The target is a chagasin domain protein of the I42 proteinase inhibitor family, from Pseudomonadota. Its binding site consists mostly of loops, flanked by a few strand residues.

Target sequence: MIQDVPKGASTVDAEIGRTLEFALPGGGTTGYRWEARPADGVEVKRLPARPAAAFGSAAPDIFQVTPQRAGDIRLQLELRAPWQAQSAETRVVTLRTR

Starting antibody Fv: VH: QVQLQQSGAELVRPGTSVKISCKASGYSFTNSAVGWVKQRPGHGLEWIGDIFIAYDETNYNEKFKGKATLTADTSSSTAYMQLSSLTSEDSAVYFCATLVDGNIYWGQGTTLTVSS VL: DIQMTQSSSSFSVSLGDRTTITCKASEDIGIHLAWFQQKPGNAPRLLISGVSRLLTGVPSRFSGSGSGKDYTLSITSLQTEDVATYYCQQKLTLSVTFGGGTKLEIK

Computed backbone of the complex, before any changes:
């Protein structure tokens, strides 16, 4: 089940080996895209983007996230562009994994 | 070399339908979306909808549901917009557009005049 | 739907002047803002995407800034070729919306 990631910090219940899908607002033609920072104990896969709409909006960026250990795992998602060193926005999801 | 060529101007009576074409060349039509906008003097630009060619998937501005129907023919690399139940409020210039390599390419526009 | 408001419908400006065009969104659109230029008789042209990223071929006298709900397009030294109508656009959602446009005229 795909879940929208709210702004700022949030917490989601998770289970080892069970893949969650997270959606973030896609960058379209802005040159920005969401990226996940590497994190121990979780496998993260960014799904391939669908074609952008003609005027530059896109379908959400979708991440498949599979926890691989119990406990709290911090997943940091950053909206980044190649011309900026700092992310434009950061969202954090805490996976409470059993 | 990306080019969108729209069909010519239309003069039509109220209550009829019209189909505007947008022929694409110079890029991968099937792996793209074609969008449509309406422009009337004093009303700026209004987004009508997009069609994602490979998926045959359409998204419409709610204002244009029931008014506009977007289709495409991959064999001729042509997108179409049909406008139904025409009224004088449908008189406008209509543009098709597509996104290629981060830039938007536009058709030349099609002027529609709905006159009794 | 997210509404985009350009408070000024037209400006009359002198060549070489600095000009600022504003755009307000009805809700926070973050980096999902673009600016278009349209000259009479032509289709629109994308100038800026992602608030501040100039497209290839756009003169450096154009710049964009803003965040949240408030955005600006600036021209630091107006040229005759810059006479046009400028539209902001949000593209946070698939249901994109445009501002009403701001027409620049040369005095």
């Amino acid at each position: 089940m795909i879940q929208d990631v709210p702004k700022g910090a949030s917490t989601v219940d998770a289970e080892i080996g069970r893949t969650l899908e997270f959606a973030l607002p896609g960058g379209g033609t802005t040159g920005y895209r969401w990226e996940a920072r590497p994190a121990d104990g979780v496998e993260v896969k960014r799904l391939p983007a669908r074609p952008a709409a003609a005027f530059g909006s896109a379908a959400p960026d979708i991440f498949q996230v599979t926890p691989q250990r119990a406990g709290d795992i911090r997943l940091q998602l950053e909206l980044r562009a190649p011309w900026q060193a700092q992310s434009a926005e950061t969202r954090v999801v805490t996976l409470r994994t059993r | 070399q990306v080019q969108l060529q729209q069909s010519g101007a239309e003069l039509v009576r109220p209550g009829t339908s019209v189909k505007i074409s947008c022929k694409a060349s110079g890029y991968s039509f099937t792996n793209s979306a074609v969008g449509w906008v309406k422009q009337r003097p004093g009303h700026g630009l209004e987004w009508i909808g997009d069609i994602f060619i490979a998926y045959d998937e359409t998204n419409y501005n709610e204002k244009f549901k029931g008014k506009a129907t977007l289709t495409a023919d991959t064999s001729s690399s042509t997108a179409y917009m049909q406008l139904s139940s025409l009224t004088s409020e449908d008189s406008a210039v209509y543009f098709c557009a597509t996104l290629v390599d981060g830039n938007i390419y536009w058709g030349q526009g099609t002027t529609l005049t709905v006159s009794s | 739907d997210i509404q985009m408001t350009q408070s000024s419908s037209s400006f009359s400006v002198s060549l070489g002047d600095r000009t600022t065009i504003t755009c307000k969104a009805s809700e926070d659109i973050g980096i999902h803002l673009a600016w278009f230029q349209q000259k009479p008789g032509n289709a629109p042209r994308l100038l800026i995407s992602g608030v501040s990223r100039l497209l290839t071929g756009v003169p450096s006298r154009f710049s964009g800034s803003g965040s949240g709900k408030d955005y600006t397009l600036s021209i630091t030294s107006l040229q005759t070729e810059d006479v046009a109508t400028y539209y902001c656009q949000q593209k946070l959602t698939l249901s994109v919306t445009f501002g009403g446009g701001t027409k620049l005229e040369i005095k």

All structures and binding effects here are computed, not measured, and may be mistaken. Numbering is sequential along each chain. Binder residues carry VH or VL, and all others belong to the target. Each design modifies the incumbent, the best so far, initially the starting Fv.

We begin with VH leucine 99 to phenylalanine, VH isoleucine 104 to valine and VL lysine 91 to arginine. In CDR-H3, the leucine contacts Thr29 and Ala54, and the isoleucine Phe55. The CDR-L3 lysine hydrogen-bonds to Thr29. If these changes go ahead, the incumbent is predicted to remain the better binder. No reliable complex emerges to explain why.

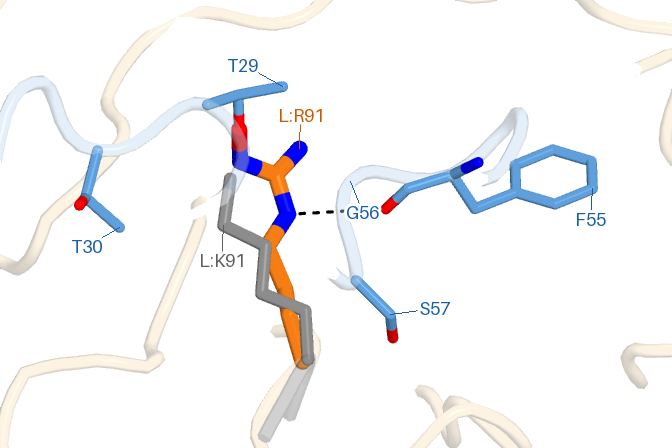
VL lysine 91 to arginine near Thr29 and Gly56, with old side chains gray, new ones orange and target residues blue. Here and below, any dashes link polar atoms that lie close in one sampled model; the discussion ignores those that don't recur across predictions.

Next come VH threonine 98 to alanine, VL leucine 92 to threonine and VL leucine 94 to tryptophan. VL Leu92 rests on Pro25, while the others only graze the target. With these changes, predicted binding comes out weaker. The tryptophan reaches Asp4 and Pro25, but VL Thr92 makes no lasting contact, and lost bonds to Ala54, Lys7 and Thr29 may outweigh the gain.

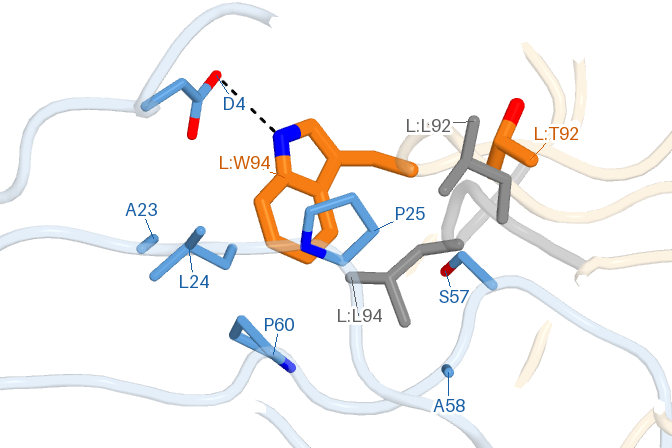
VL leucine 94 to tryptophan and leucine 92 to threonine near Asp4 and Pro25, with the old binder superimposed on the new pose.

Consider VH alanine 54 to leucine, VL isoleucine 31 to valine and VL lysine 91 to histidine. The alanine has no regular partner, the CDR-L1 isoleucine touches Thr30, Tyr32 and Leu79, and the lysine bonds to Thr29. This design is predicted to bind as tightly as the incumbent. Valine keeps the packing and histidine bonds to Gly56 and Ser57, perhaps an even trade.

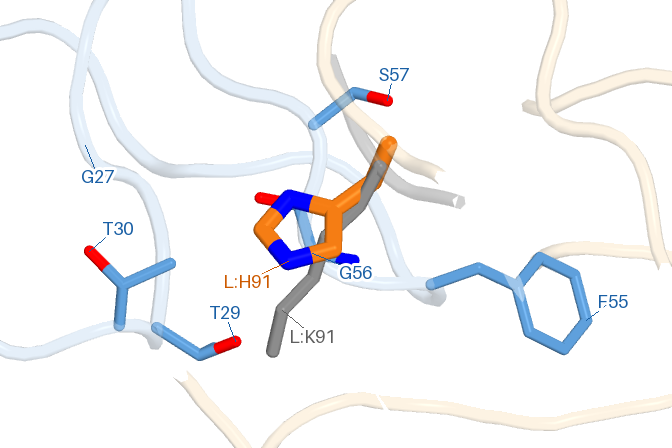
VL lysine 91 to histidine beside Thr29, Gly56 and Ser57.

Now take VH alanine 33 to lysine, VH valine 34 to alanine, VL glycine 50 to phenylalanine and VL leucine 92 to phenylalanine. VH Ala33 lies against Ala53 and VL Leu92 against Pro25, while the others make glancing contact. Affinity is estimated to be far lower. The complex cannot be modelled confidently, though crowding where small residues sat is plausible.

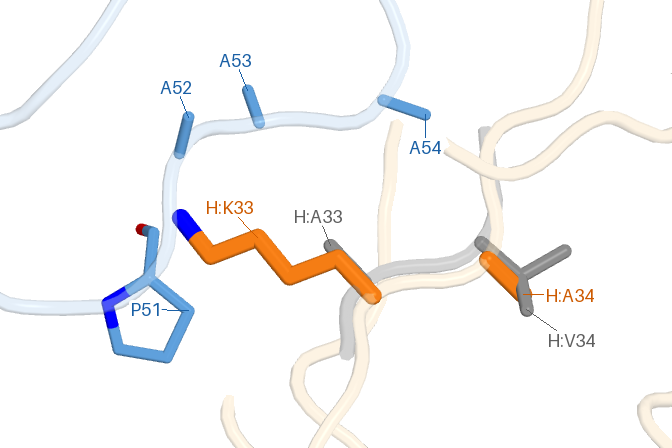
VH alanine 33 to lysine and valine 34 to alanine near Ala53 and Ala54, superimposed on the earlier design's pose.

Another design combines VH aspartate 50 to asparagine, VH tyrosine 55 to arginine and VL serine 49 to alanine. In CDR-H2, the aspartate bonds to Ala54's backbone and the tyrosine contacts Arg50 and Pro51. The framework serine bonds to Thr29's backbone. The predicted verdict is neutral. Asparagine preserves its bond, while the other two contacts fade, suggesting that neither is indispensable.

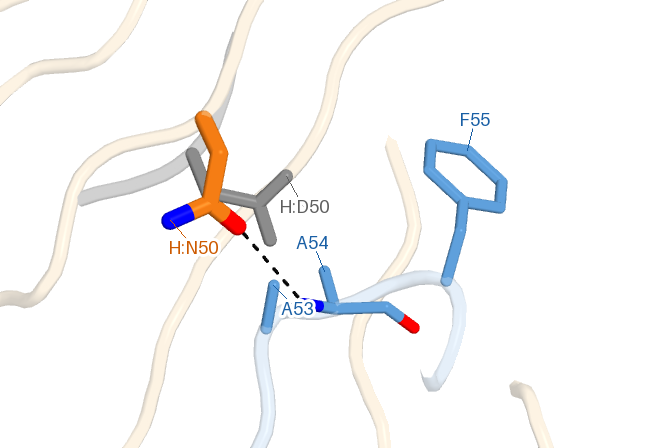
VH aspartate 50 to asparagine beside Ala53, Ala54 and Phe55.

We turn to VH glycine 35 to isoleucine, VH threonine 98 to isoleucine, VL serine 49 to aspartate and VL leucine 92 to glutamine. Both VH residues skim Ala54, the serine bonds to Thr29 and the leucine touches Pro25. The computed effect is strongly unfavorable. With no dependable pose, we can only suspect bulk beside Ala54 or charge beside Thr29.

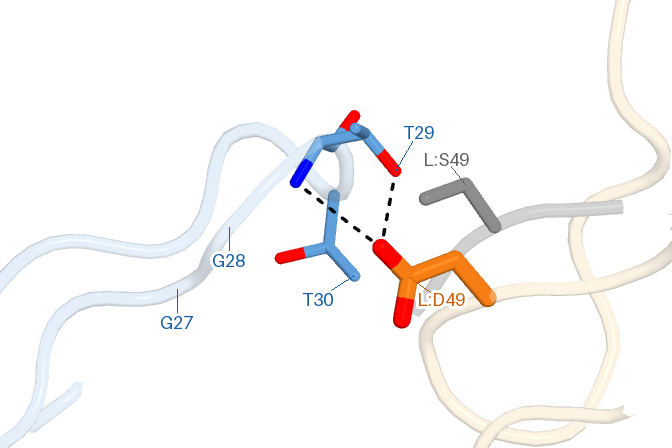
VL serine 49 to aspartate near Gly28, Thr29 and Thr30.

Take VH leucine 99 to asparagine, VL isoleucine 31 to valine and VL histidine 32 to tyrosine. The leucine contacts Thr29 and Ala54, the isoleucine Thr30, Tyr32 and Leu79, and the histidine only brushes the Pro25 loop. If these go ahead, the incumbent is predicted to be outperformed, so all three carry forward. Asparagine touches Ala52, and valine keeps only the target's Tyr32. VL Tyr32 packs against Pro25 and Leu79 and hydrogen-bonds to Trp34 and Pro25's backbone. A ring with a hydroxyl seems suited to this mixed surface, although its contribution is not isolated.

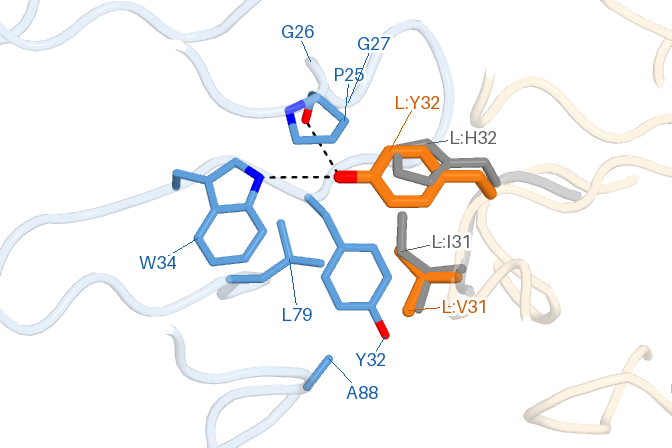
VL histidine 32 to tyrosine and isoleucine 31 to valine near Pro25, Trp34 and Leu79.

Next are VH asparagine 31 to aspartate, VL leucine 92 to tyrosine and VL leucine 94 to glutamate. VL Leu92 touches Pro25, while VH Asn31 skims Pro51 and VL Leu94 skims Gly56 and Ser57. Predicted binding comes out about equal, and the incumbent stays. Tyrosine adds packing on Lys7 and a bond to Arg91, so extra contacts alone guarantee nothing.

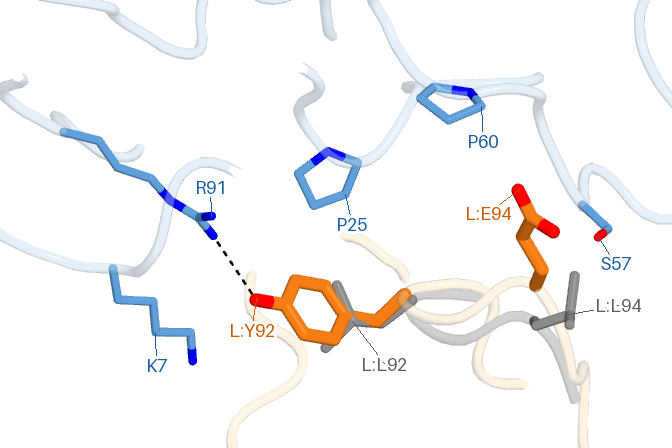
VL leucine 92 to tyrosine and leucine 94 to glutamate near Lys7, Ser57 and Arg91.

Now those same three changes are joined by VL lysine 91 to histidine. In the incumbent, this lysine only grazes Phe55 and Gly56. The result is predicted to be a tighter binder, and all four are kept. Histidine packs against Gly56, its backbone bonds to Ser57, and VL Tyr92 again reaches Arg91. Histidine alone distinguishes this design from the previous one. Its compact ring may fit the loop better, but apparently depends on context, since its earlier appearance brought no net gain.

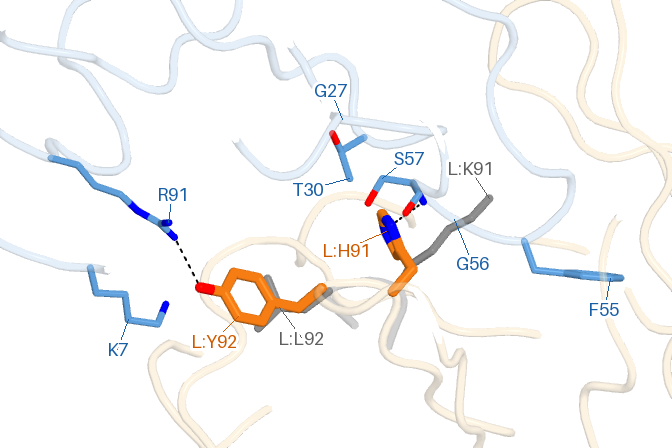
VL lysine 91 to histidine and leucine 92 to tyrosine near Gly56, Ser57, Lys7 and Arg91.

Consider four VL changes: aspartate 28 to glutamine, serine 49 to threonine, arginine 53 to isoleucine and glutamine 89 to tryptophan. The aspartate forms a salt bridge with Lys7. The serine and arginine bond to the Thr29 and Thr30 backbone, and the glutamine to Phe55's. Estimated affinity is far lower. Threonine still bonds to Thr29, but the salt bridge and the other backbone bonds named here vanish, and greasy packing probably cannot replace them.

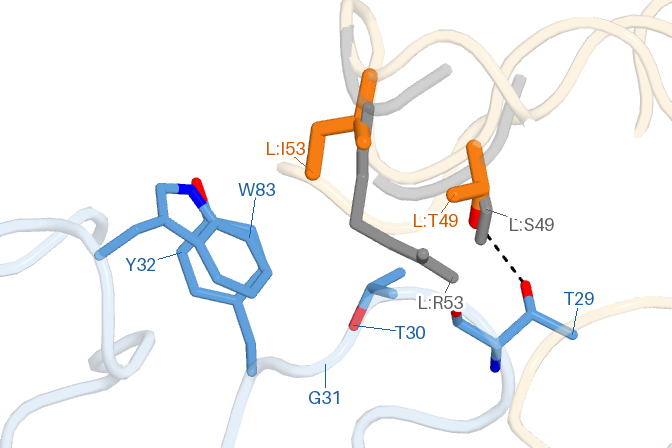
VL serine 49 to threonine and arginine 53 to isoleucine near Thr29, Thr30 and Trp83.

We move to VH phenylalanine 52 to leucine, VH alanine 54 to glycine and VL serine 49 to glycine. The phenylalanine contacts Ala53 and Ala58, the alanine nothing consistently, and the serine Thr29 and Thr30. The predicted verdict is stabilizing, making this the incumbent. The new residues hardly touch the target, yet VH Asp50 gains bonds to the Phe55 and Gly56 backbone. Smaller side chains may let that loop settle differently.

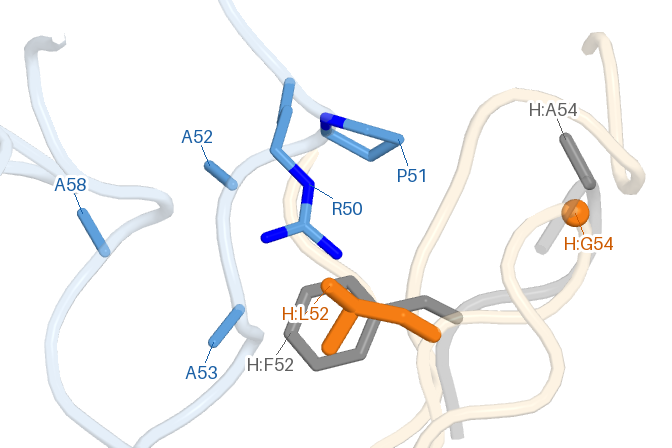
VH phenylalanine 52 to leucine and alanine 54 to glycine near Arg50, Pro51 and Ala53.

Next come VH tyrosine 55 to leucine, VH glutamate 57 to tyrosine, VL aspartate 28 to leucine and VL tyrosine 32 to lysine. The acids pair with Arg50 and Lys7, respectively. The VH tyrosine contacts Arg50 and Pro51, and the VL tyrosine Pro25, Trp34 and Leu79. The computed effect is strongly unfavorable. The binder shifts, with lysine meeting Thr29, probably because both salt bridges and an aromatic anchor disappear together.

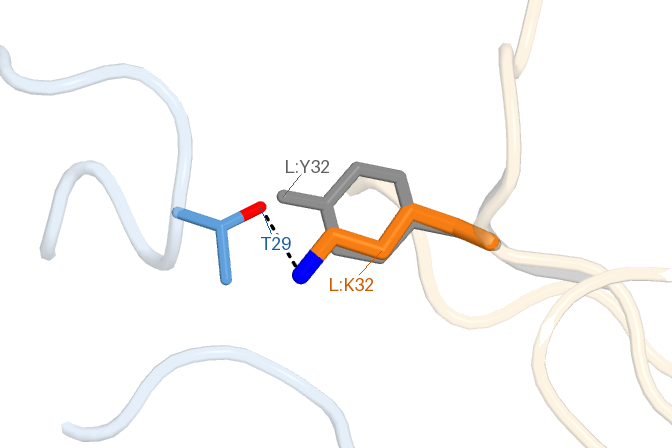
VL tyrosine 32 to lysine beside Thr29, with the old binder superimposed on the new pose.

Take VH alanine 33 to valine, VH aspartate 50 to serine, VH asparagine 99 to serine and VL tyrosine 32 to glutamine. These touch Ala53, the Ala54 to Gly56 backbone, Ala52 and the Pro25 patch, respectively. If they go ahead, the incumbent is predicted to be much the better binder. No trustworthy pose is found, but serine may be too short to replace aspartate, and glutamine lacks tyrosine's ring.

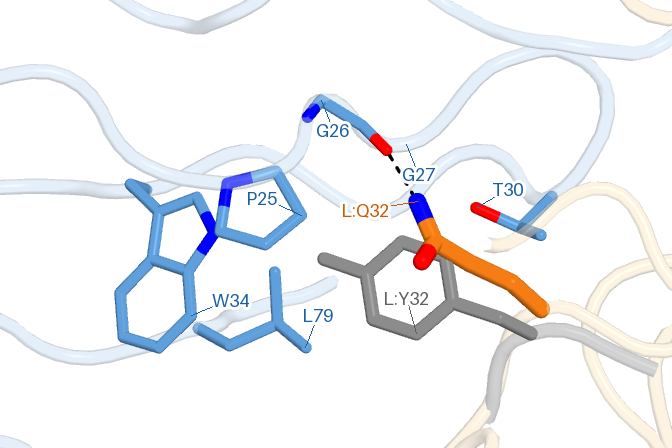
VL tyrosine 32 to glutamine near Pro25, Trp34 and Leu79.

Within CDR-L3, consider VL histidine 91 to aspartate, tyrosine 92 to leucine and glutamate 94 to leucine. The histidine now only skims both target loops, the tyrosine contacts Lys7, Pro25 and Arg91, and the glutamate's backbone bonds to Ser57. Predicted binding comes out weaker. The new aspartate bonds to Thr29, but the Arg91 bond and two VH Asp50 bonds are lost, which may cost more.

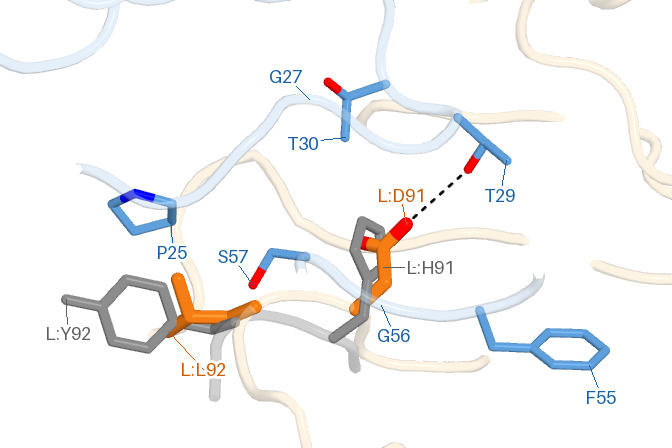
VL histidine 91 to aspartate and tyrosine 92 to leucine near Pro25, Thr29 and Ser57.

Now take VH tyrosine 55 to phenylalanine, VH isoleucine 104 to tyrosine and VL tyrosine 92 to isoleucine. The first touches Arg50 and Pro51, the second Thr29 and Phe55, and the third Lys7, Pro25 and Arg91. This design is predicted to bind far more loosely. VH Tyr104, VL Val96 and VL Phe98 no longer pack against Phe55, suggesting a disrupted pocket, and VL Ile92 scarcely reaches Pro25.

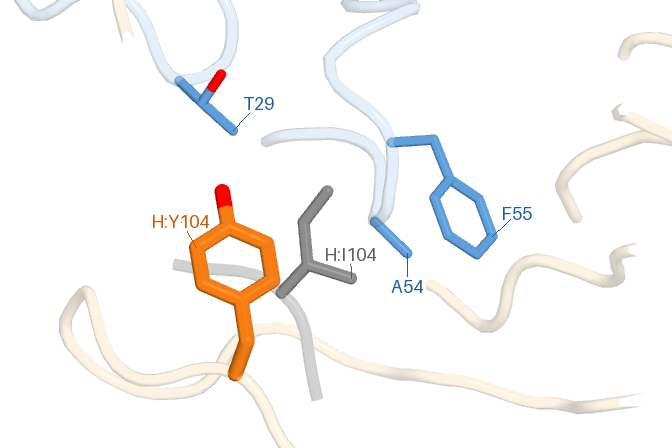
VH isoleucine 104 to tyrosine beside Thr29, Ala54 and Phe55.

Consider VH asparagine 99 to leucine, VL glycine 49 to serine and VL glutamate 94 to isoleucine. The asparagine touches Ala52, the glycine skims Thr29 and Thr30, and the glutamate's backbone bonds to Ser57. Estimated affinity is lower. The restored leucine and serine regain their Thr29 contacts, but VH Asp50 loses its bonds to Phe55 and Gly56, which again appear to matter.

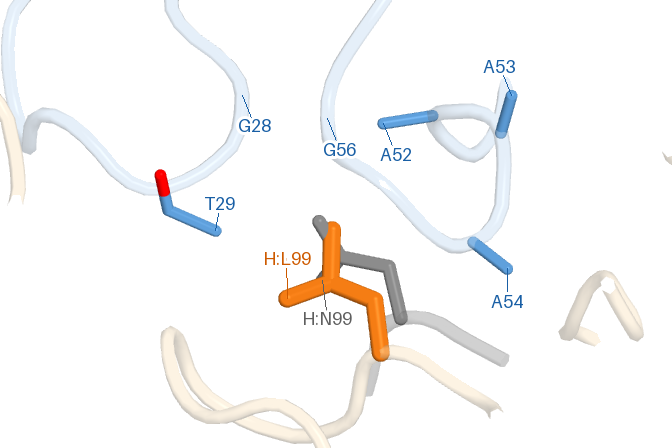
VH leucine replacing asparagine 99 near Thr29, Ala52 and Ala54.

The best design is therefore the incumbent that introduced VH Leu52, VH Gly54 and VL Gly49. It also carries VH Asp31 and Asn99, and VL Val31, Tyr32, His91, Tyr92 and Glu94. It is predicted to bind far better than the start, with a confidently modelled interface.

Final sequence: VH: QVQLQQSGAELVRPGTSVKISCKASGYSFTDSAVGWVKQRPGHGLEWIGDILIGYDETNYNEKFKGKATLTADTSSSTAYMQLSSLTSEDSAVYFCATNVDGNIYWGQGTTLTVSS VL: DIQMTQSSSSFSVSLGDRTTITCKASEDIGVYLAWFQQKPGNAPRLLIGGVSRLLTGVPSRFSGSGSGKDYTLSITSLQTEDVATYYCQQHYTESVTFGGGTKLEIK

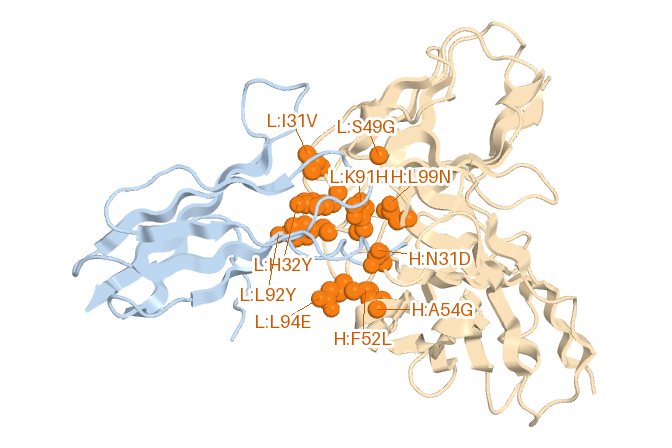
The whole final complex, with the target pale blue, the binder pale orange and side chains differing from the start as orange spheres.

What does this target want? The predictions favor a hydrophobic pocket for Phe55, lined by VH Val37, Trp47, Ala97, Ile104 and Trp106 and VL Val96 and Phe98. The target's exposed backbone calls for hydrogen-bonding partners: VH Asp50 and VL Gln89 around Phe55, and VL Arg53 at Thr29 and Thr30. Tyrosines at VL 32 and 92 suit the Pro25 region, with histidine at VL 91, while acids at VH 57 and VL 28 complement Arg50 and Lys7. The predictions also favor staying small at VH 33, VH 35 and VL 49 and 50, and avoiding a ring at VH 104 or the loss of the salt bridges. Because changes came in groups, most of these preferences remain inferences.